Side-chain swaps in a minibinder against a Labrys DUF3572 family protein

The target was a DUF3572 family protein from Labrys, or possibly one domain of it: MFRQTAGQAAQKQRAEEIATSALGFIAADEDRLNGFFTATGLSPDEIRSAAAKPGFLASVLQHVLSDEESAASFAAENGLSPEDLQRTAFQLGIRWD

The starting minibinder was: PPEEDLDPAERLVRLLERRFDRLSPDQQQALLFLIALTDPGGAEAFLEEQMRRHGRRKYRRLARRFRRMLRLKERWRRQ

All structures and binding effects described here were predicted by computation, and none was measured.

Trial 1. D26G/L72K changed two residues of the starting design, the first parent sequence. Binder D26, in helix 2, lay against target S21, G24 and F25, hydrogen-bonded to N78 and sat near the like charge of E77. Binder L72, in helix 4, touched target E30. On a quick computational pass, the pair seemed to hurt binding and was dropped. No reliable bound structure emerged. Glycine removes a side chain and tends to loosen helices, but either swap could have been responsible.

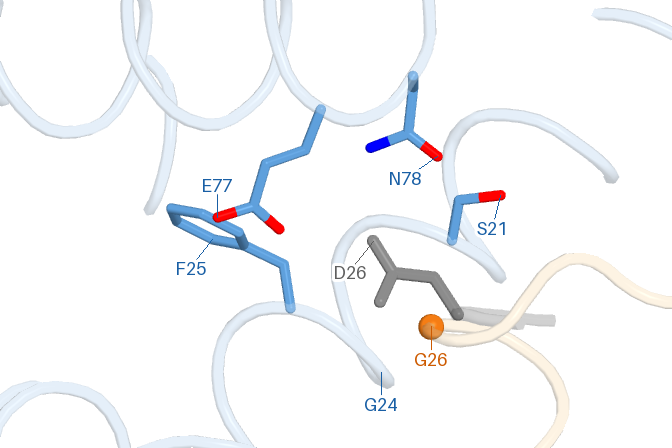
D26G beside target S21, G24, F25, E77 and N78, with the old side chain gray, the new residue orange and target residues blue. Dashes in these pictures mark polar contacts in a single prediction; the discussion ignores those that don't recur across predictions.

Trial 2. A30H/R65L replaced binder A30, which rested on target T20 and L23 from helix 2, and binder R65, which grazed target G24 and A28 from helix 4. With these swaps, the complex was predicted to be far less stable, and the parent sequence stayed. The binder could not be placed with confidence. Histidine may have been too large for the alanine's space, although that swap was never tested alone.

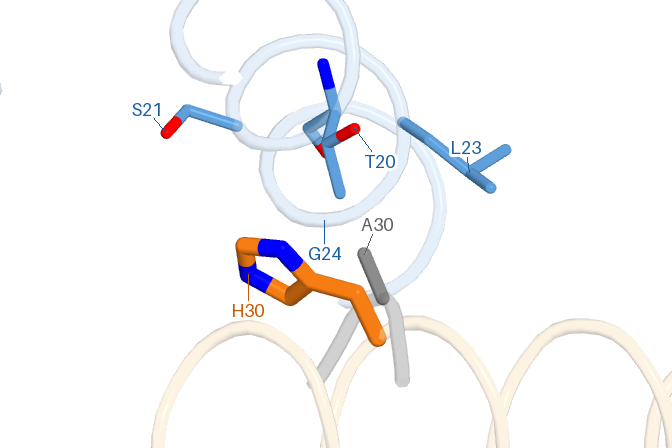
A30H beside target T20, S21, L23 and G24.

Trial 3. D26Q/W76R removed the binder's negative charge near target E77 and replaced its helix 4 tryptophan, which lay against target L33, N34, F37 and P44 and hydrogen-bonded to N34. The predicted effect on binding, judged against the parent sequence, was a reduction, so neither swap was kept. The new contacts were uncertain. Arginine may have been a poor substitute on that largely nonpolar patch, but the two effects could not be separated.

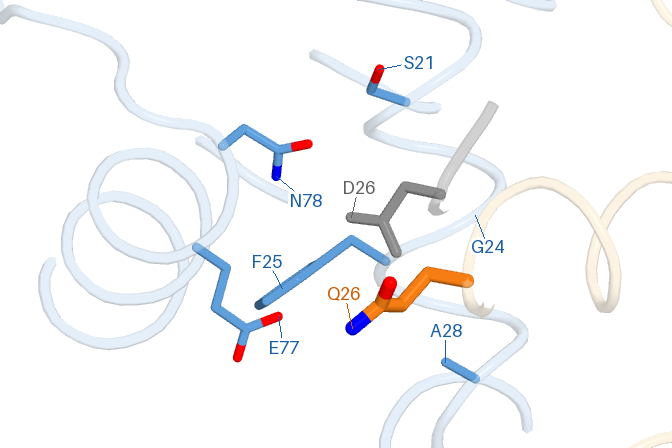
D26Q beside target S21, G24, F25, A28, E77 and N78.

Trial 4. R65K exchanged one positive side chain for another where the binder only brushed target G24 and A28. With this swap, the modelled association seemed to deteriorate, and the parent sequence stood. No dependable binding geometry resulted, and the arginine's faint contacts did not explain the loss.

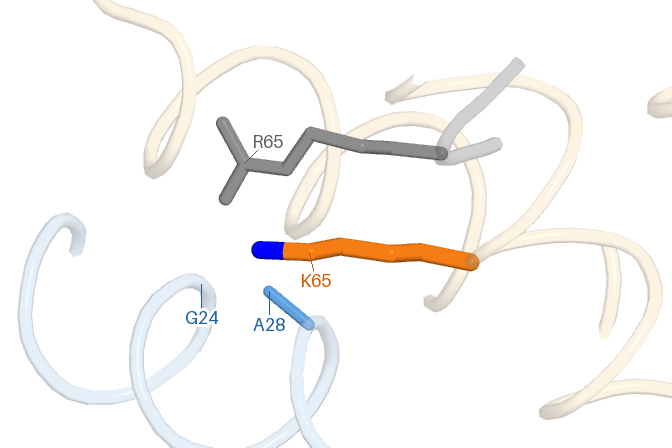
R65K beside target G24 and A28.

Trial 5. T38D put a negative charge in binder helix 2, where threonine had leaned on target R48. At a glance, the prediction was that it helped binding greatly, and it entered the parent sequence. Binder D38 kept the contact and added a salt bridge to target R48, as did binder D7 and E10. The likely reason for the gain was a cluster of carboxylates that complemented the arginine's positive charge.

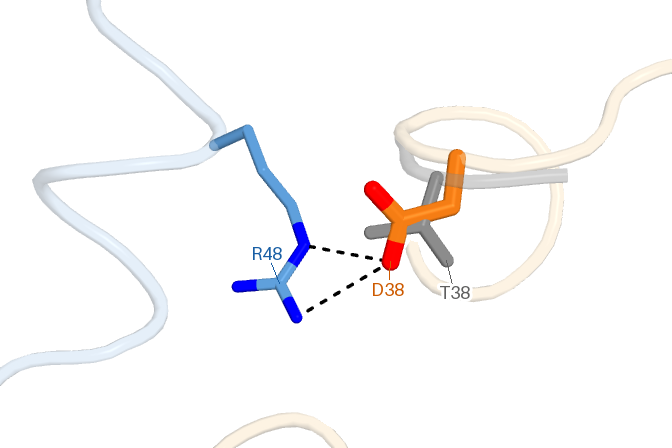
T38D beside target R48.

Trial 6. Q29H/F33V altered neighboring turns of binder helix 2. Q29 had touched target G24, A27 and A28, while binder F33 had nestled among target L23, A27, L33 and I47. Once the binder acquired both, the complex was expected to be far less stable, and they were discarded. No trustworthy arrangement of the chains was found. Valine probably left a hydrophobic site underfilled, though the histidine may also have contributed.

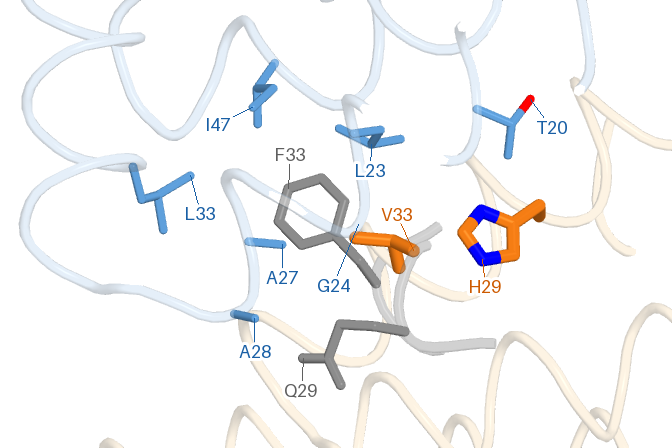
Q29H/F33V beside target T20, L23, G24, A27, A28, L33 and I47.

Trial 7. E10Q neutralized a glutamate in binder helix 1 that had formed a salt bridge with target R48. The computed effect on binding was about neutral, and the parent sequence kept E10. Glutamine made only glancing contact with the arginine. This salt bridge therefore appeared dispensable, perhaps because binder D7 and D38 still supplied negative charge.

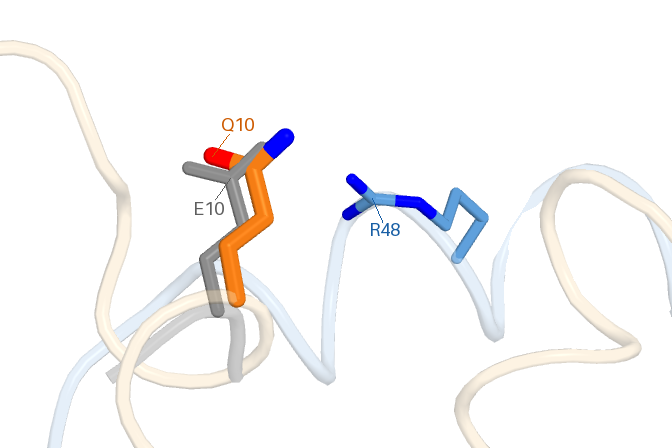
E10Q beside target R48.

Trial 8. F33Y/R65I added a hydroxyl to the binder ring that sat among target L23, A27, L33 and I47, and replaced the binder arginine that now rested on target A28. With this pair, the predicted association deteriorated sharply, and both swaps were left behind. The bound structure was too uncertain to interpret. Burying a hydroxyl among nonpolar groups may have been costly, but a penalty from the isoleucine could not be excluded.

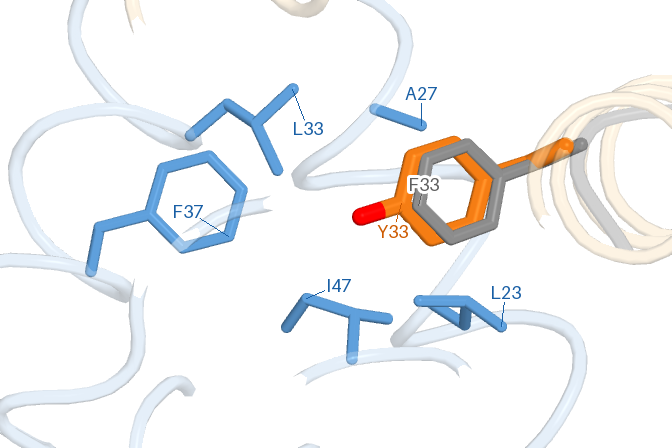
F33Y beside target L23, A27, L33, F37 and I47.

Trial 9. D26Q alone replaced the binder aspartate that touched target S21, G24 and F25, hydrogen-bonded to N78 and lay near E77. A quick reading of the prediction suggested that it hurt binding, so D26 stayed. Glutamine preserved the packing and hydrogen-bonded to both target E77 and N78. Binder L72 also gained contact with target L33, and binder W76 with target N34. These apparently favorable contacts did not explain the result: relieving a like-charge pairing was no guarantee of improvement.

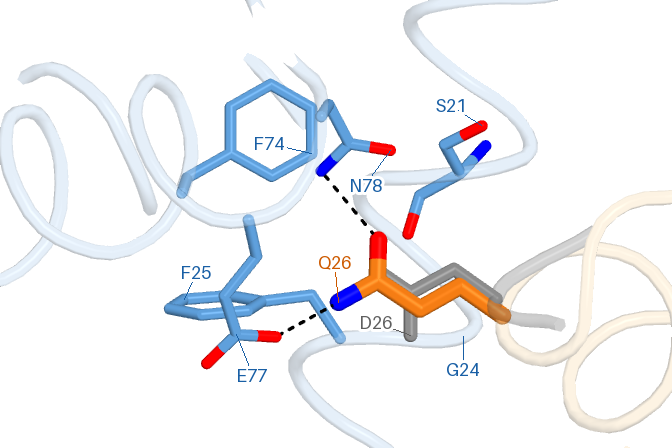
D26Q beside target S21, G24, F25, F74, E77 and N78.

Trial 10. L37F enlarged a leucine in binder helix 2 that had lain against target I47 and R48. With phenylalanine there, the complex was predicted to be less stable, and the swap was set aside. The ring touched target P44 and I47 but no longer R48, and binder R75 lost its salt bridge to target E30. The added bulk may have shifted how the binder sat.

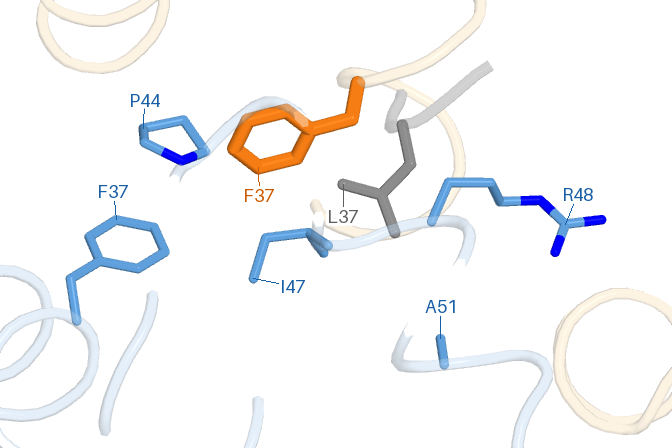
Binder L37F beside target F37, P44, I47, R48 and A51.

Trial 11. L15R/R65K changed binder L15, in helix 1 and without lasting target contact, and binder R65, which rested on target A28. The predicted effect on binding, relative to the parent sequence, was an improvement, and both were carried forward. R15 likewise made no steady contact, and K65 stayed on target A28. Binder L72 gained contact with target L33, while binder R19 lost its salt bridge to target E17. The contacts offered no clear explanation. Since R65K alone had fared worse in trial 4, either L15R or the D38 background may have made the difference.

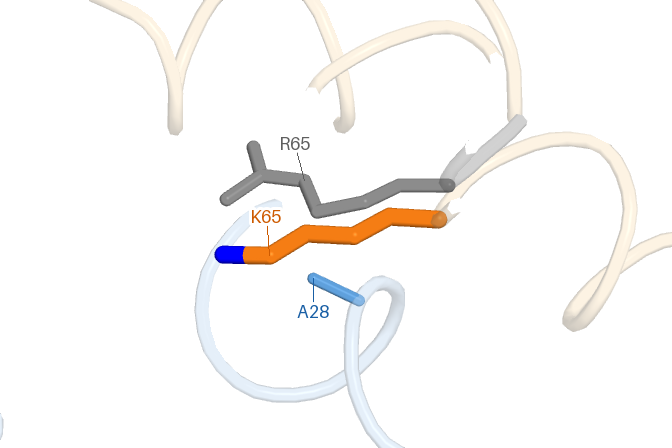
R65K beside target A28.

Trial 12. F33V, now by itself, shrank the binder side chain lodged among target L23, A27, L33 and I47. With it, the modelled association seemed to deteriorate severely, and F33 was retained. Valine scarcely reached target A27 and lost the other contacts, and a restored salt bridge between binder R19 and target E17 did not compensate. The isolated swap suggested that this hydrophobic site needed a large side chain to fill it.

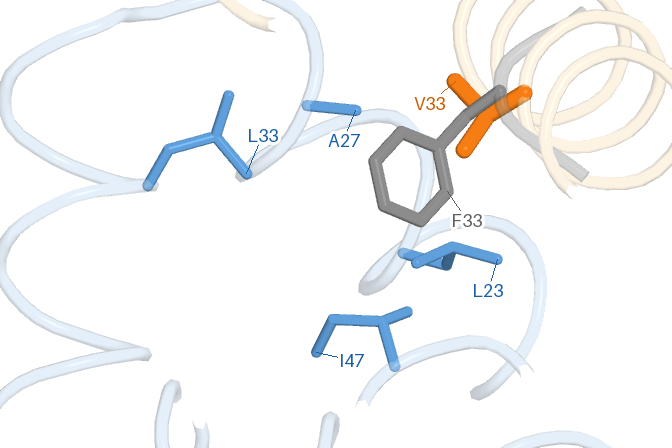
Binder F33V beside target L23, A27, L33 and I47.

Trial 13. Q29Y/D38E replaced binder Q29, which touched target G24, A27 and A28 and hydrogen-bonded to the A27 backbone, and lengthened the binder acid paired with target R48. In brief, the pair was predicted to hurt binding and was not adopted. The hydrogen bond and salt bridge survived, but tyrosine no longer touched target G24. Binder A30 also lost target T20, and binder L72 lost target L33. Either larger side chain might have disturbed the surrounding fit.

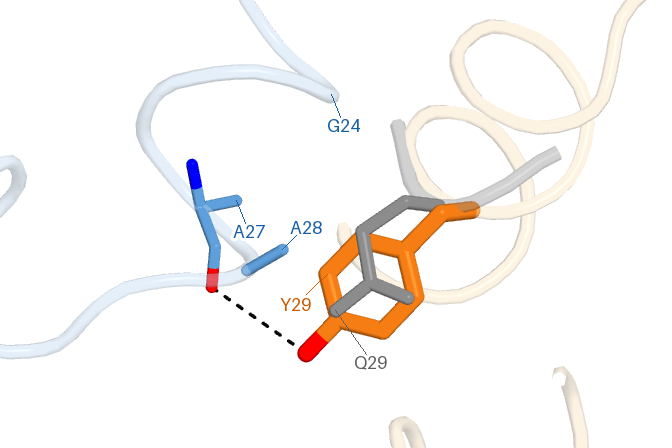
Q29Y beside target G24, A27 and A28.

Trial 14. D38G removed the binder side chain that lay against target R48 and formed a salt bridge with it. Given this swap, the complex was expected to be less stable, and the parent sequence was unchanged. Glycine hardly reached the arginine. Losing both charge pairing and packing was the likely cause, possibly compounded by a more flexible helix.

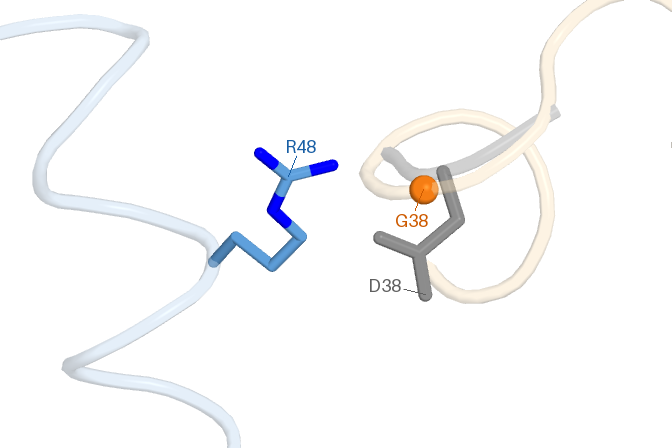
D38G beside target R48.

Trial 15. D38W put a large, neutral ring in place of the same binder aspartate paired with target R48. The computed effect on binding was a reduction, and D38 remained. Tryptophan lay against the arginine without a salt bridge, and binder E10 lost its own bridge. New contacts from binder M69 to target L33 and binder W76 to target S43 did not offset this. Bulk apparently could not replace charge here.

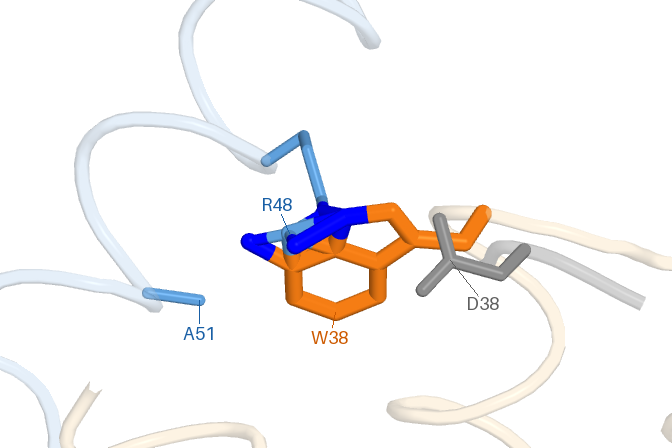
D38W beside target R48 and A51.

Trial 16. L72V shortened a side chain in binder helix 4 that had touched target E30 and L33. With valine, the predicted association seemed to improve, and the swap joined the parent sequence. V72 kept those contacts and added target N34 and F37. Binder L37 and K73 reached target P44, and binder M69 reached target L33. The smaller side chain probably let helix 4 settle closer to the target.

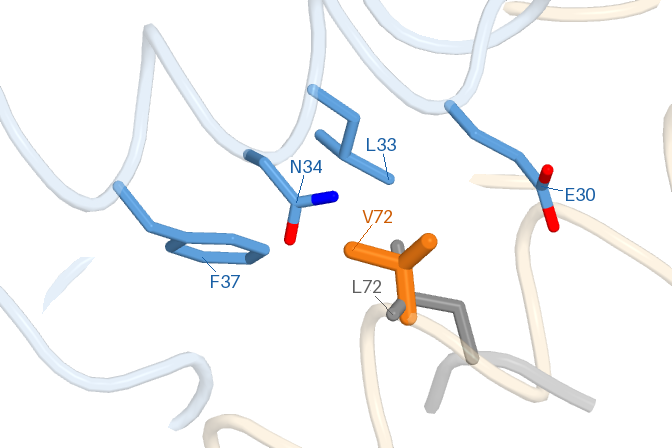
L72V beside target E30, L33, N34 and F37.

Trial 17. E10Y placed an aromatic ring where the binder's glutamate had formed a salt bridge with target R48. On a quick computational pass, it seemed to hurt binding and was not kept. Tyrosine found no lasting contact with the target. Because E10Q had given up the same bridge with little effect, the ring's size or lower polarity was a likelier cause than the missing charge, though the parent sequence had changed in between.

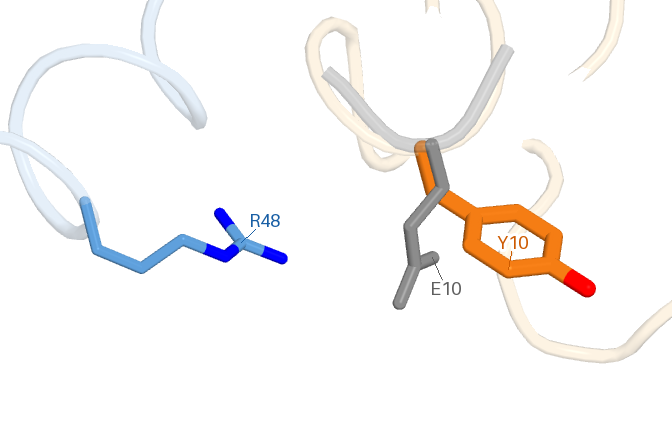
E10Y beside target R48.

The best design overall came from trial 16, carried L15R/T38D/R65K/L72V, and was predicted to bind far better than the start. Its sequence was: PPEEDLDPAERLVRRLERRFDRLSPDQQQALLFLIALDDPGGAEAFLEEQMRRHGRRKYRRLARKFRRMLRVKERWRRQ

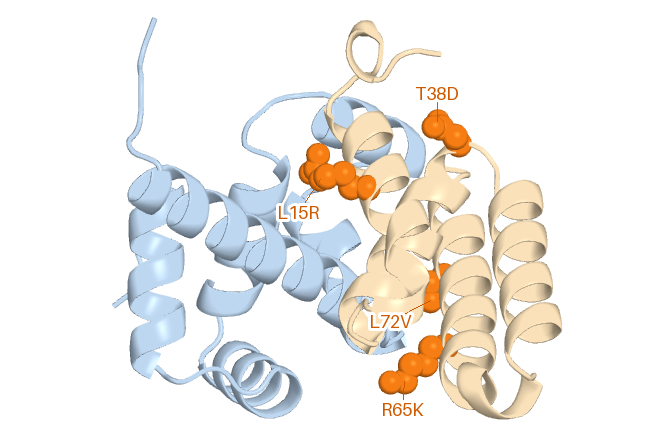
The whole final complex, with the target pale blue, the binder pale orange and the side chains that differ from the start as orange spheres.

For this target, the predictions favored a binder with a well-filled hydrophobic center and negative charge beside target R48. Binder position 33 called for a large nonpolar side chain, with phenylalanine finally touching target L23, A27, L33, F37 and I47. At binder position 38, aspartate did better than threonine, glycine or tryptophan. Binder D7 and E10 joined it around the arginine, although position 10 tolerated glutamine.

Elsewhere on the binder, the predictions favored aspartate over glutamine at 26, leucine over phenylalanine at 37, and compact valine over leucine at 72. Polar Q29, small A30 and aromatic W76 also carried the interface and seemed worth keeping, though each was changed only alongside another swap. R15 and K65 were favored only as a pair. The changes to avoid were shrinking binder F33, removing the charge at 38, and introducing aromatic bulk at 10 or 37.